# Edits to an antibody Fv against a Fusarium chromo domain-containing protein

The target was a chromo domain-containing protein from the Fusarium incarnatum-equiseti species complex.

Target sequence: MPTPSAAATAKALTDASEREITSHHVSQEFRAVIFTAEYTTSTGKKITEIPEKNLQEIDEPLVLAYWKQKGGRATTGLGKDGILKVLDEMKRYWVVQWVGYPADEDGVTCETKDVVARKCPEAIIKWRNSLSREQLYMVQDFSIGIGGMGGIPGWALELPTIDEDDLTEAEEENLGIF

Starting Fv, with VH and VL each numbered sequentially: VH: QVQLQESGPGLVKPSETLSLTCTVSGGSITSRRVSWGWIRQPPGKGLEWIGSILNLKFTFYNPSLKSRVTISVDTSKNQFSLKMNSMTAADTAVYYCARQEESDDDDDDDDGSAYFGYWGQGTLVTVSS VL: QSALTQPPSVSGAPGQRVAISCTGSSANIGAGNSVHWYQQLPRTAPKLLIYGNKNRASGVPDRFSGSQSGTSASLVITGLQPEDEADYFCQSKPNPSSEAVFGTGTKVTVL

Every structure and binding effect described here was predicted by computation, and none was measured.

## CDR-L1 and the VH loops

The first variant had threonine in place of VL Gly32, a CDR-L1 residue with no stable contact with the target. The edit was predicted to leave the stability of the complex essentially unchanged. Threonine found no lasting partner either, which probably explained its lack of effect, although elsewhere VH Glu102 came to rest on target Arg92, and VL Pro96 on target Lys80 and Trp98. The starting design remained the running best.

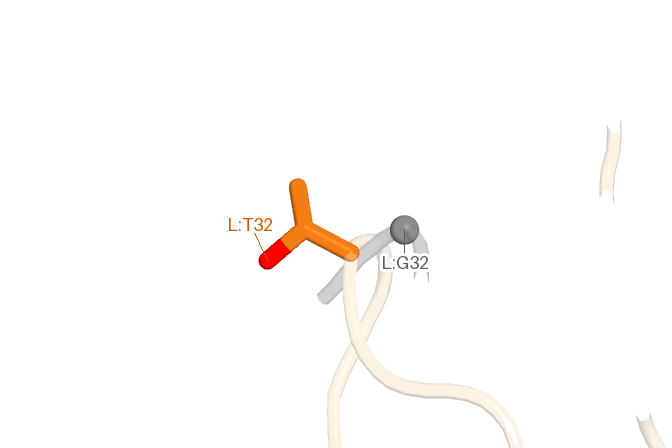
Threonine in place of VL Gly32, with no target residue near enough to draw; close-ups show the old side chain in gray, the new one in orange and target residues in blue. The close-ups each come from a single predicted structure, whose polar contacts are dashed; only those that persist from model to model count as bonds in the text.

Next came isoleucine in place of VH Arg33, which lay against target Lys91 from CDR-H1. Compared with the running best, this edit was predicted to reduce affinity. The variant could not be placed reliably on the target, so its contacts offered no explanation. A short, branched hydrocarbon may have been a poor substitute for arginine's reach and hydrogen bonding, and arginine was retained.

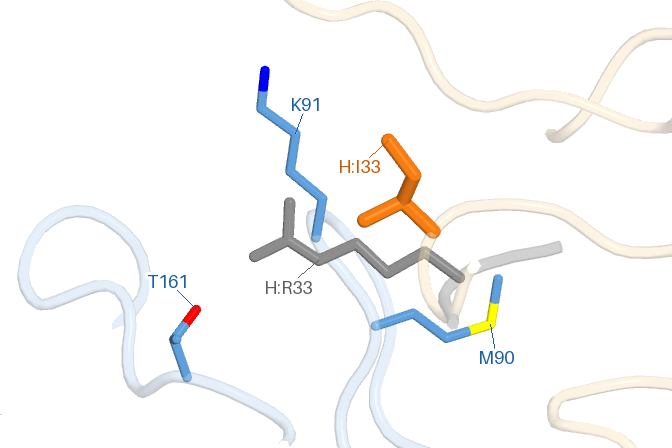
Isoleucine in place of VH Arg33, with target Met90, Lys91 and Thr161.

In CDR-H2, a variant had tryptophan in place of VH Asn55, which formed a hydrogen bond with Asp88 on a target strand. This binder was expected to bind far more weakly than the running best. Again no dependable pose emerged. The bulky indole plausibly could not fit where the small amide had met the carboxylate, and the edit was dropped.

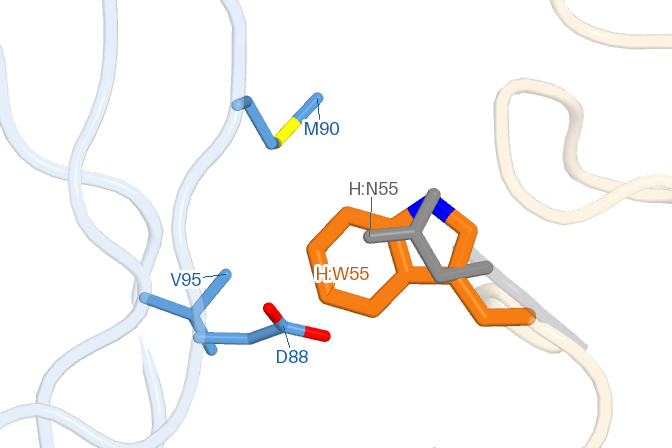
Tryptophan in place of VH Asn55, with target Asp88, Met90 and Val95.

The acidic stretch of CDR-H3 then received methionine in place of VH Asp106, the salt-bridge partner of target Lys91. For predicted binding, the edit was about neutral. Methionine only grazed target Arg92, and VH Asp111 lost its packing and salt bridge with that arginine, while VL Pro96 settled against target Lys80 and Trp98. Either the gains offset the losses, or these ion pairs mattered little in a loop so rich in carboxylates. The edit was not kept.

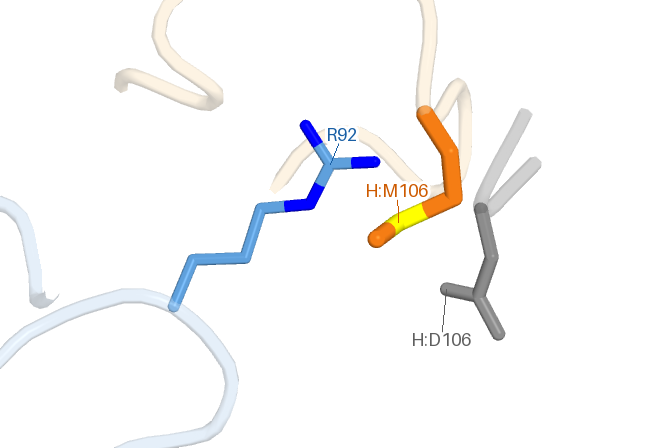
Methionine in place of VH Asp106, with target Arg92 and the old binder superimposed on the new pose.

The following variant had glycine in place of VH Arg32. This CDR-H1 arginine formed a salt bridge with target Asp88, hydrogen-bonded to the backbone of target Glu89 and lay against target Glu158. In the model, its removal appeared largely inconsequential for binding. Glycine held no persistent contact, but VH Lys57 took up a salt bridge with target Asp88. A nearby cation thus seemed able to cover for the loss, and the running best stood.

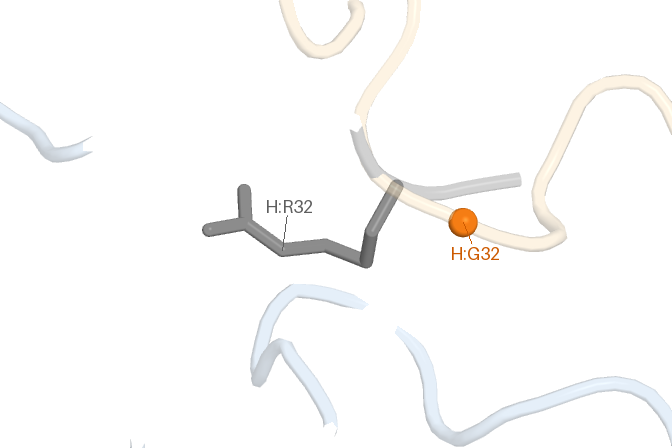
Glycine in place of VH Arg32, with the old binder superimposed on the new pose and no target residue near enough to draw.

## CDR-L3 and the acidic stretch of CDR-H3

In CDR-L3, asparagine was tried in place of VL Ser98, which hydrogen-bonded to the backbone of target Cys110. The computed stability of the complex stayed about the same. Asparagine kept that bond, added another to the backbone of target Val108 and rested on target Thr109. The pose shifted, however, parting VH Phe60 from target Cys110 and VH Asp111 from target Arg92. The local gain was apparently paid for elsewhere, and serine stayed.

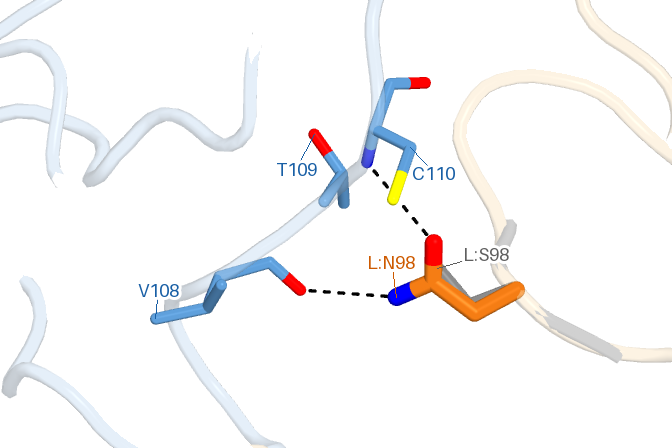
Asparagine in place of VL Ser98, with target Val108, Thr109 and Cys110 and the old binder superimposed on the new pose.

Another variant had arginine in place of VH Asp111, the CDR-H3 residue that packed against target Arg92 and formed a salt bridge with it. Relative to the running best, the edit was predicted to enhance affinity greatly. The pose moved, and the new arginine paired with Asp114 in a target helix. Neighbouring VH Asp110 took over target Arg92 through a salt bridge, packing and a backbone hydrogen bond, while VH Ser113 no longer packed against target Tyr93. The likely advantage was that the loop now engaged an acidic site without abandoning the basic one, perhaps also with less repulsion among its own aspartates. This variant became the running best.

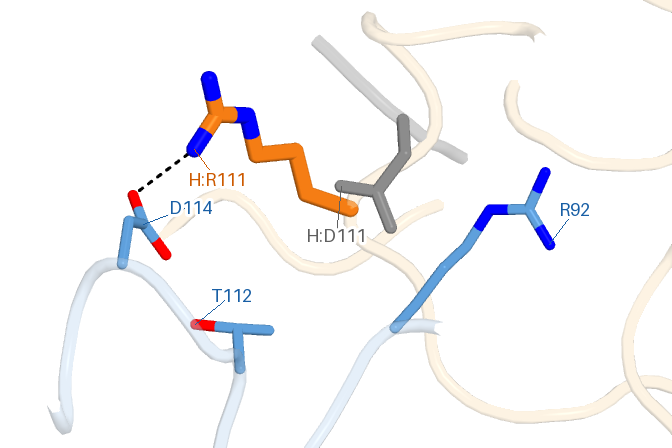
Arginine in place of VH Asp111, with target Arg92, Thr112 and Asp114.

On that background, glycine was introduced in place of VH Ser103, whose backbone hydrogen-bonded to target Arg92. The resulting binder was predicted to bind much more weakly than the running best. Glycine made a backbone hydrogen bond with target Lys91, and VH Glu102 gained packing against target Arg92. However, VH Asp105 lost its backbone bonds to both target residues, and VH Asp110 lost its salt bridge. Serine may have helped hold a loop conformation that the more flexible glycine could not maintain, and it was retained.

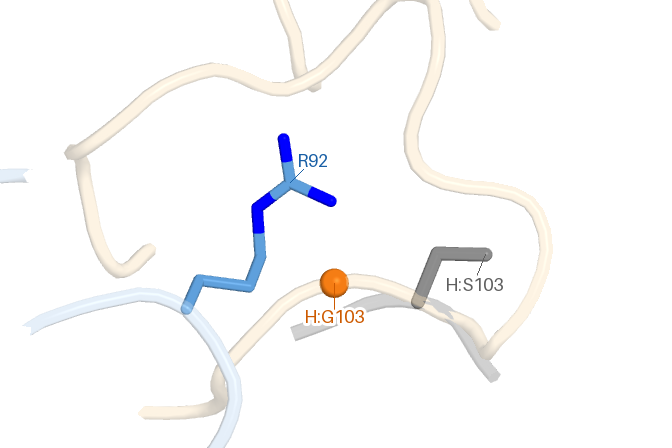
Glycine in place of VH Ser103, with target Arg92.

Farther along the loop, a variant had serine in place of VH Asp107, which only brushed target Arg92. The modelled effect on binding was close to neutral. Serine had no stable partner; VH Glu102 moved against target Arg92, and VH Asp105 gave up its backbone bond to target Lys91. This carboxylate probably contributed little to the interface, and the edit was not carried forward.

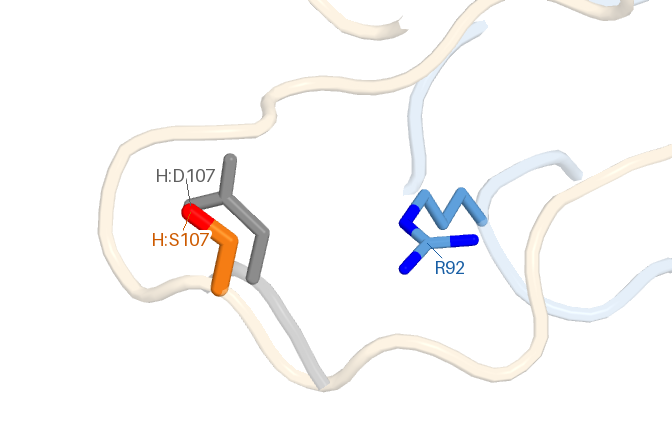
Serine in place of VH Asp107, with target Arg92.

Back in CDR-L3, arginine was tried in place of VL Lys93, a hydrogen-bond donor to the backbone of target Cys110. The edit appeared strongly detrimental to predicted binding. Arginine lay against target Tyr93 but did not make the bond to Cys110. The backbone bond of VH Ser103 and the salt bridge of VH Asp110, both with target Arg92, also disappeared, as did the contact of VL Pro96 with target Lys80. Since the charge was conserved, the broader guanidinium group presumably did not fit where lysine's compact amine had. Lysine stayed.

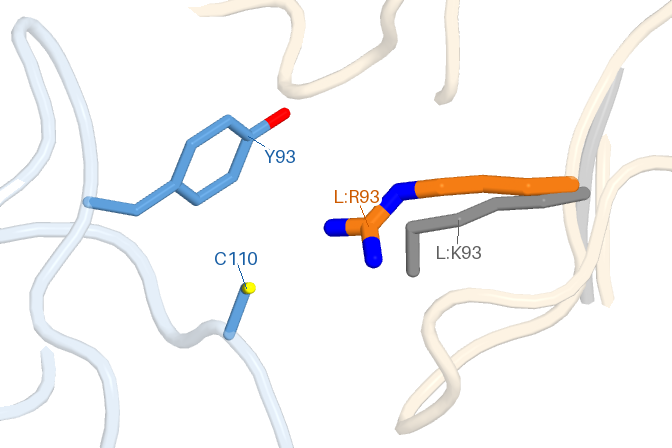
Arginine in place of VL Lys93, with target Tyr93 and Cys110 and the old binder superimposed on the new pose.

The next variant had glutamate in place of VH Ser103, again changing the residue whose backbone bonded to target Arg92. The edit was predicted to destabilize the complex. Glutamate made only glancing contact with target Lys91 and Arg92, despite their opposite charge. VL Pro96 also left target Lys80, and VL Ser97 lost a backbone bond to target Glu111. Together with the glycine result, this suggested that a small side chain best supported the local backbone geometry, so serine was kept.

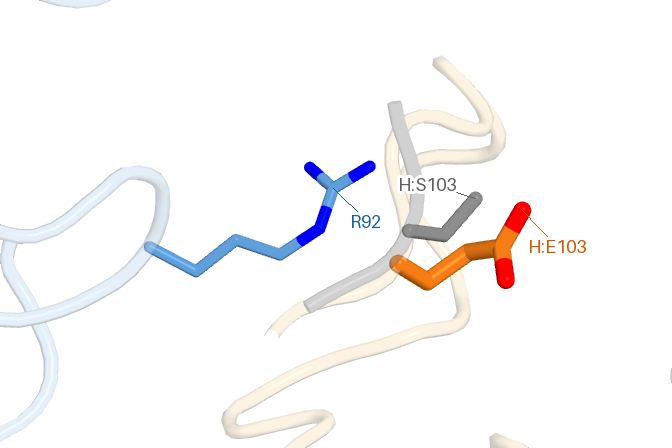
Glutamate in place of VH Ser103, with target Arg92.

## The C-terminal side of CDR-H3

Methionine was then introduced in place of VH Ala114, which scarcely reached target Tyr93. Against the running best, this edit was predicted to enhance affinity. Methionine packed against both Met90 and Tyr93 of the target, while VH Glu102 lost its contact with the tyrosine. The long, flexible, nonpolar side chain probably covered a hydrophobic patch that alanine was too short to fill. This variant, which also carried VH Arg111, became the running best.

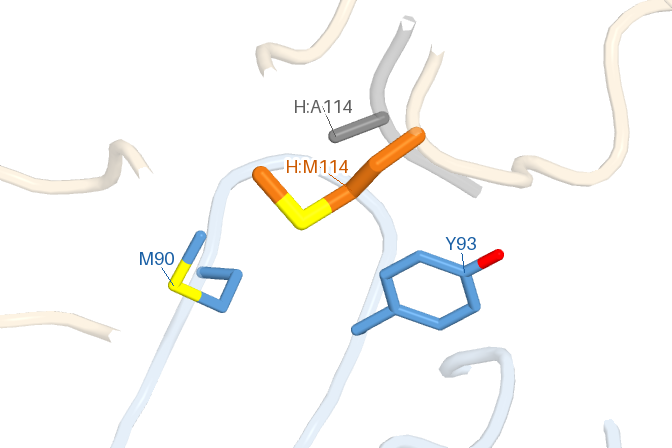
Methionine in place of VH Ala114, with target Met90 and Tyr93.

A further variant had glutamine in place of VH Met114, the residue now lying on target Met90 and Tyr93. In the calculation, it bound more weakly than the running best. Glutamine kept only a marginal contact with target Met90. Because it is similar to methionine in length but polar, the site appeared to need hydrophobic character as well as reach. Methionine was retained.

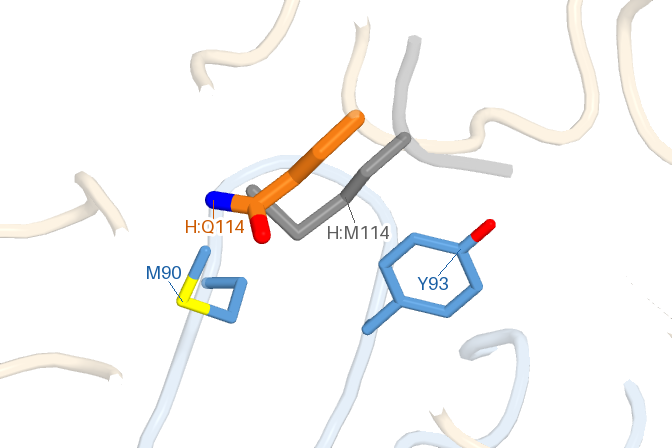
Glutamine in place of VH Met114, with target Met90 and Tyr93.

## CDR-H2 and CDR-L3

In CDR-H2, phenylalanine was tried in place of VH Tyr61, which rested against Glu105 in a target loop. For binding, the edit was computed to be roughly neutral. Phenylalanine made the same contact, implying that the ring supplied it and the hydroxyl added little. The running best kept its tyrosine.

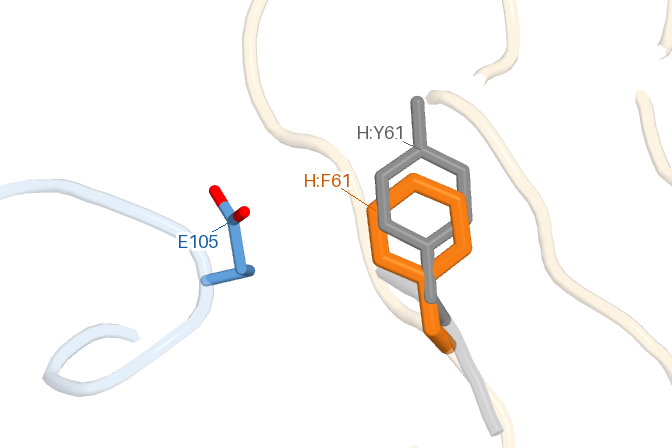
Phenylalanine in place of VH Tyr61, with target Glu105.

In CDR-L3, a variant had tyrosine in place of VL Pro96, which packed against target Lys80 and Trp98. This edit appeared detrimental to modelled binding. The pose shifted, with tyrosine lying on target Trp98 and Lys119. VH Arg32 replaced VH Arg33 in bonding to the backbone of target Glu89, and VH Glu102 regained target Tyr93, but backbone bonds from VH Ser103 to target Arg92 and from VH Asp105 to target Lys91 were lost. The larger ring may have displaced the binder enough to disturb CDR-H3, and the edit was discarded.

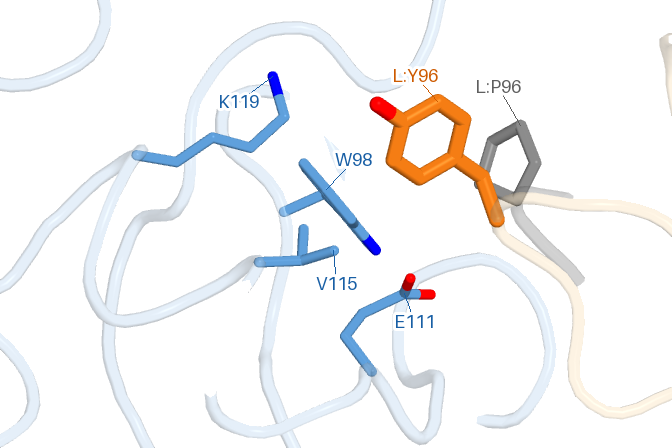
Tyrosine in place of VL Pro96, with target Trp98, Glu111, Val115 and Lys119 and the old binder superimposed on the new pose.

Glycine was also tried in place of VL Pro96, removing the ring that met target Lys80 and Trp98. The complex was predicted to be less stable as a result. Glycine merely skimmed target Thr109 and Glu111, and hydrogen bonds were lost between VL Lys93 and target Cys110, VH Arg33 and target Glu89, and VH Ser103 and target Arg92. As both a larger and a smaller residue fared worse, proline probably offered a useful combination of compact packing and backbone rigidity. It was retained.

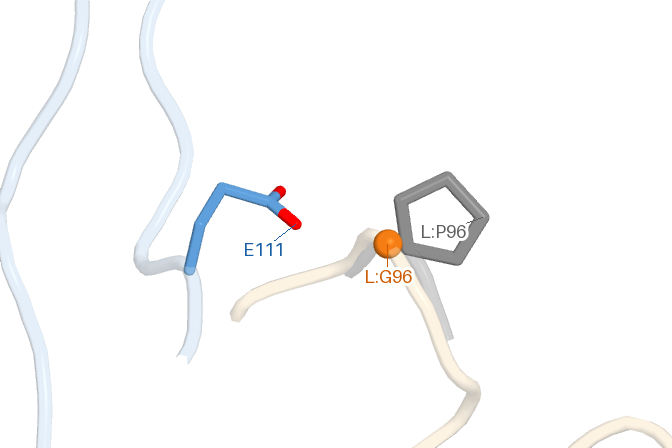
Glycine in place of VL Pro96, with target Glu111 and the old binder superimposed on the new pose.

## The interface as a whole

The best design overall carried arginine in place of VH Asp111 and methionine in place of VH Ala114. It was predicted to bind far better than the starting design, with moderate confidence in the modelled interface.

Its sequence was: VH: QVQLQESGPGLVKPSETLSLTCTVSGGSITSRRVSWGWIRQPPGKGLEWIGSILNLKFTFYNPSLKSRVTISVDTSKNQFSLKMNSMTAADTAVYYCARQEESDDDDDDDRGSMYFGYWGQGTLVTVSS VL: QSALTQPPSVSGAPGQRVAISCTGSSANIGAGNSVHWYQQLPRTAPKLLIYGNKNRASGVPDRFSGSQSGTSASLVITGLQPEDEADYFCQSKPNPSSEAVFGTGTKVTVL

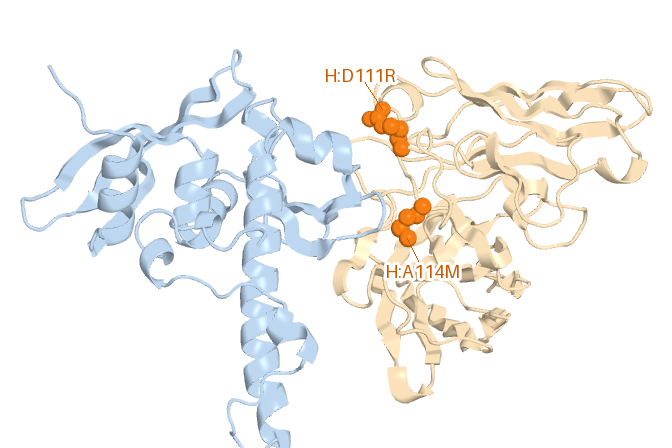
The whole final complex, with the target in pale blue, the binder in pale orange and the side chains that differ from the start as orange spheres.

The predictions favored a CDR-H3 that followed target Lys91 and Arg92 with backbone hydrogen bonds, kept serine at VH 103 and offered Arg92 a carboxylate from VH Asp110. They also favored a long cation at VH 111 for target Asp114 and a long nonpolar side chain at VH 114 for target Met90 and Tyr93. Near target Asp88 and Glu89, they preferred the small amide of VH Asn55 and the arginine at VH 33. In VL, they preferred Lys93 for the backbone of target Cys110 and Pro96 for target Lys80 and Trp98.

VH Leu54, Phe58 and Phe60 covered target Met90, Leu87, Val95 and Val108, and VH Lys66 paired with target Asp106, but these residues were never varied. VH 32, 61, 106 and 107 and VL 32 and 98 tolerated the edits tried, without clear benefit. The predictions argued against bulk at VH 55, isoleucine at VH 33, glycine or glutamate at VH 103, a polar side chain at VH 114, tyrosine or glycine at VL 96, and even the seemingly conservative arginine at VL 93.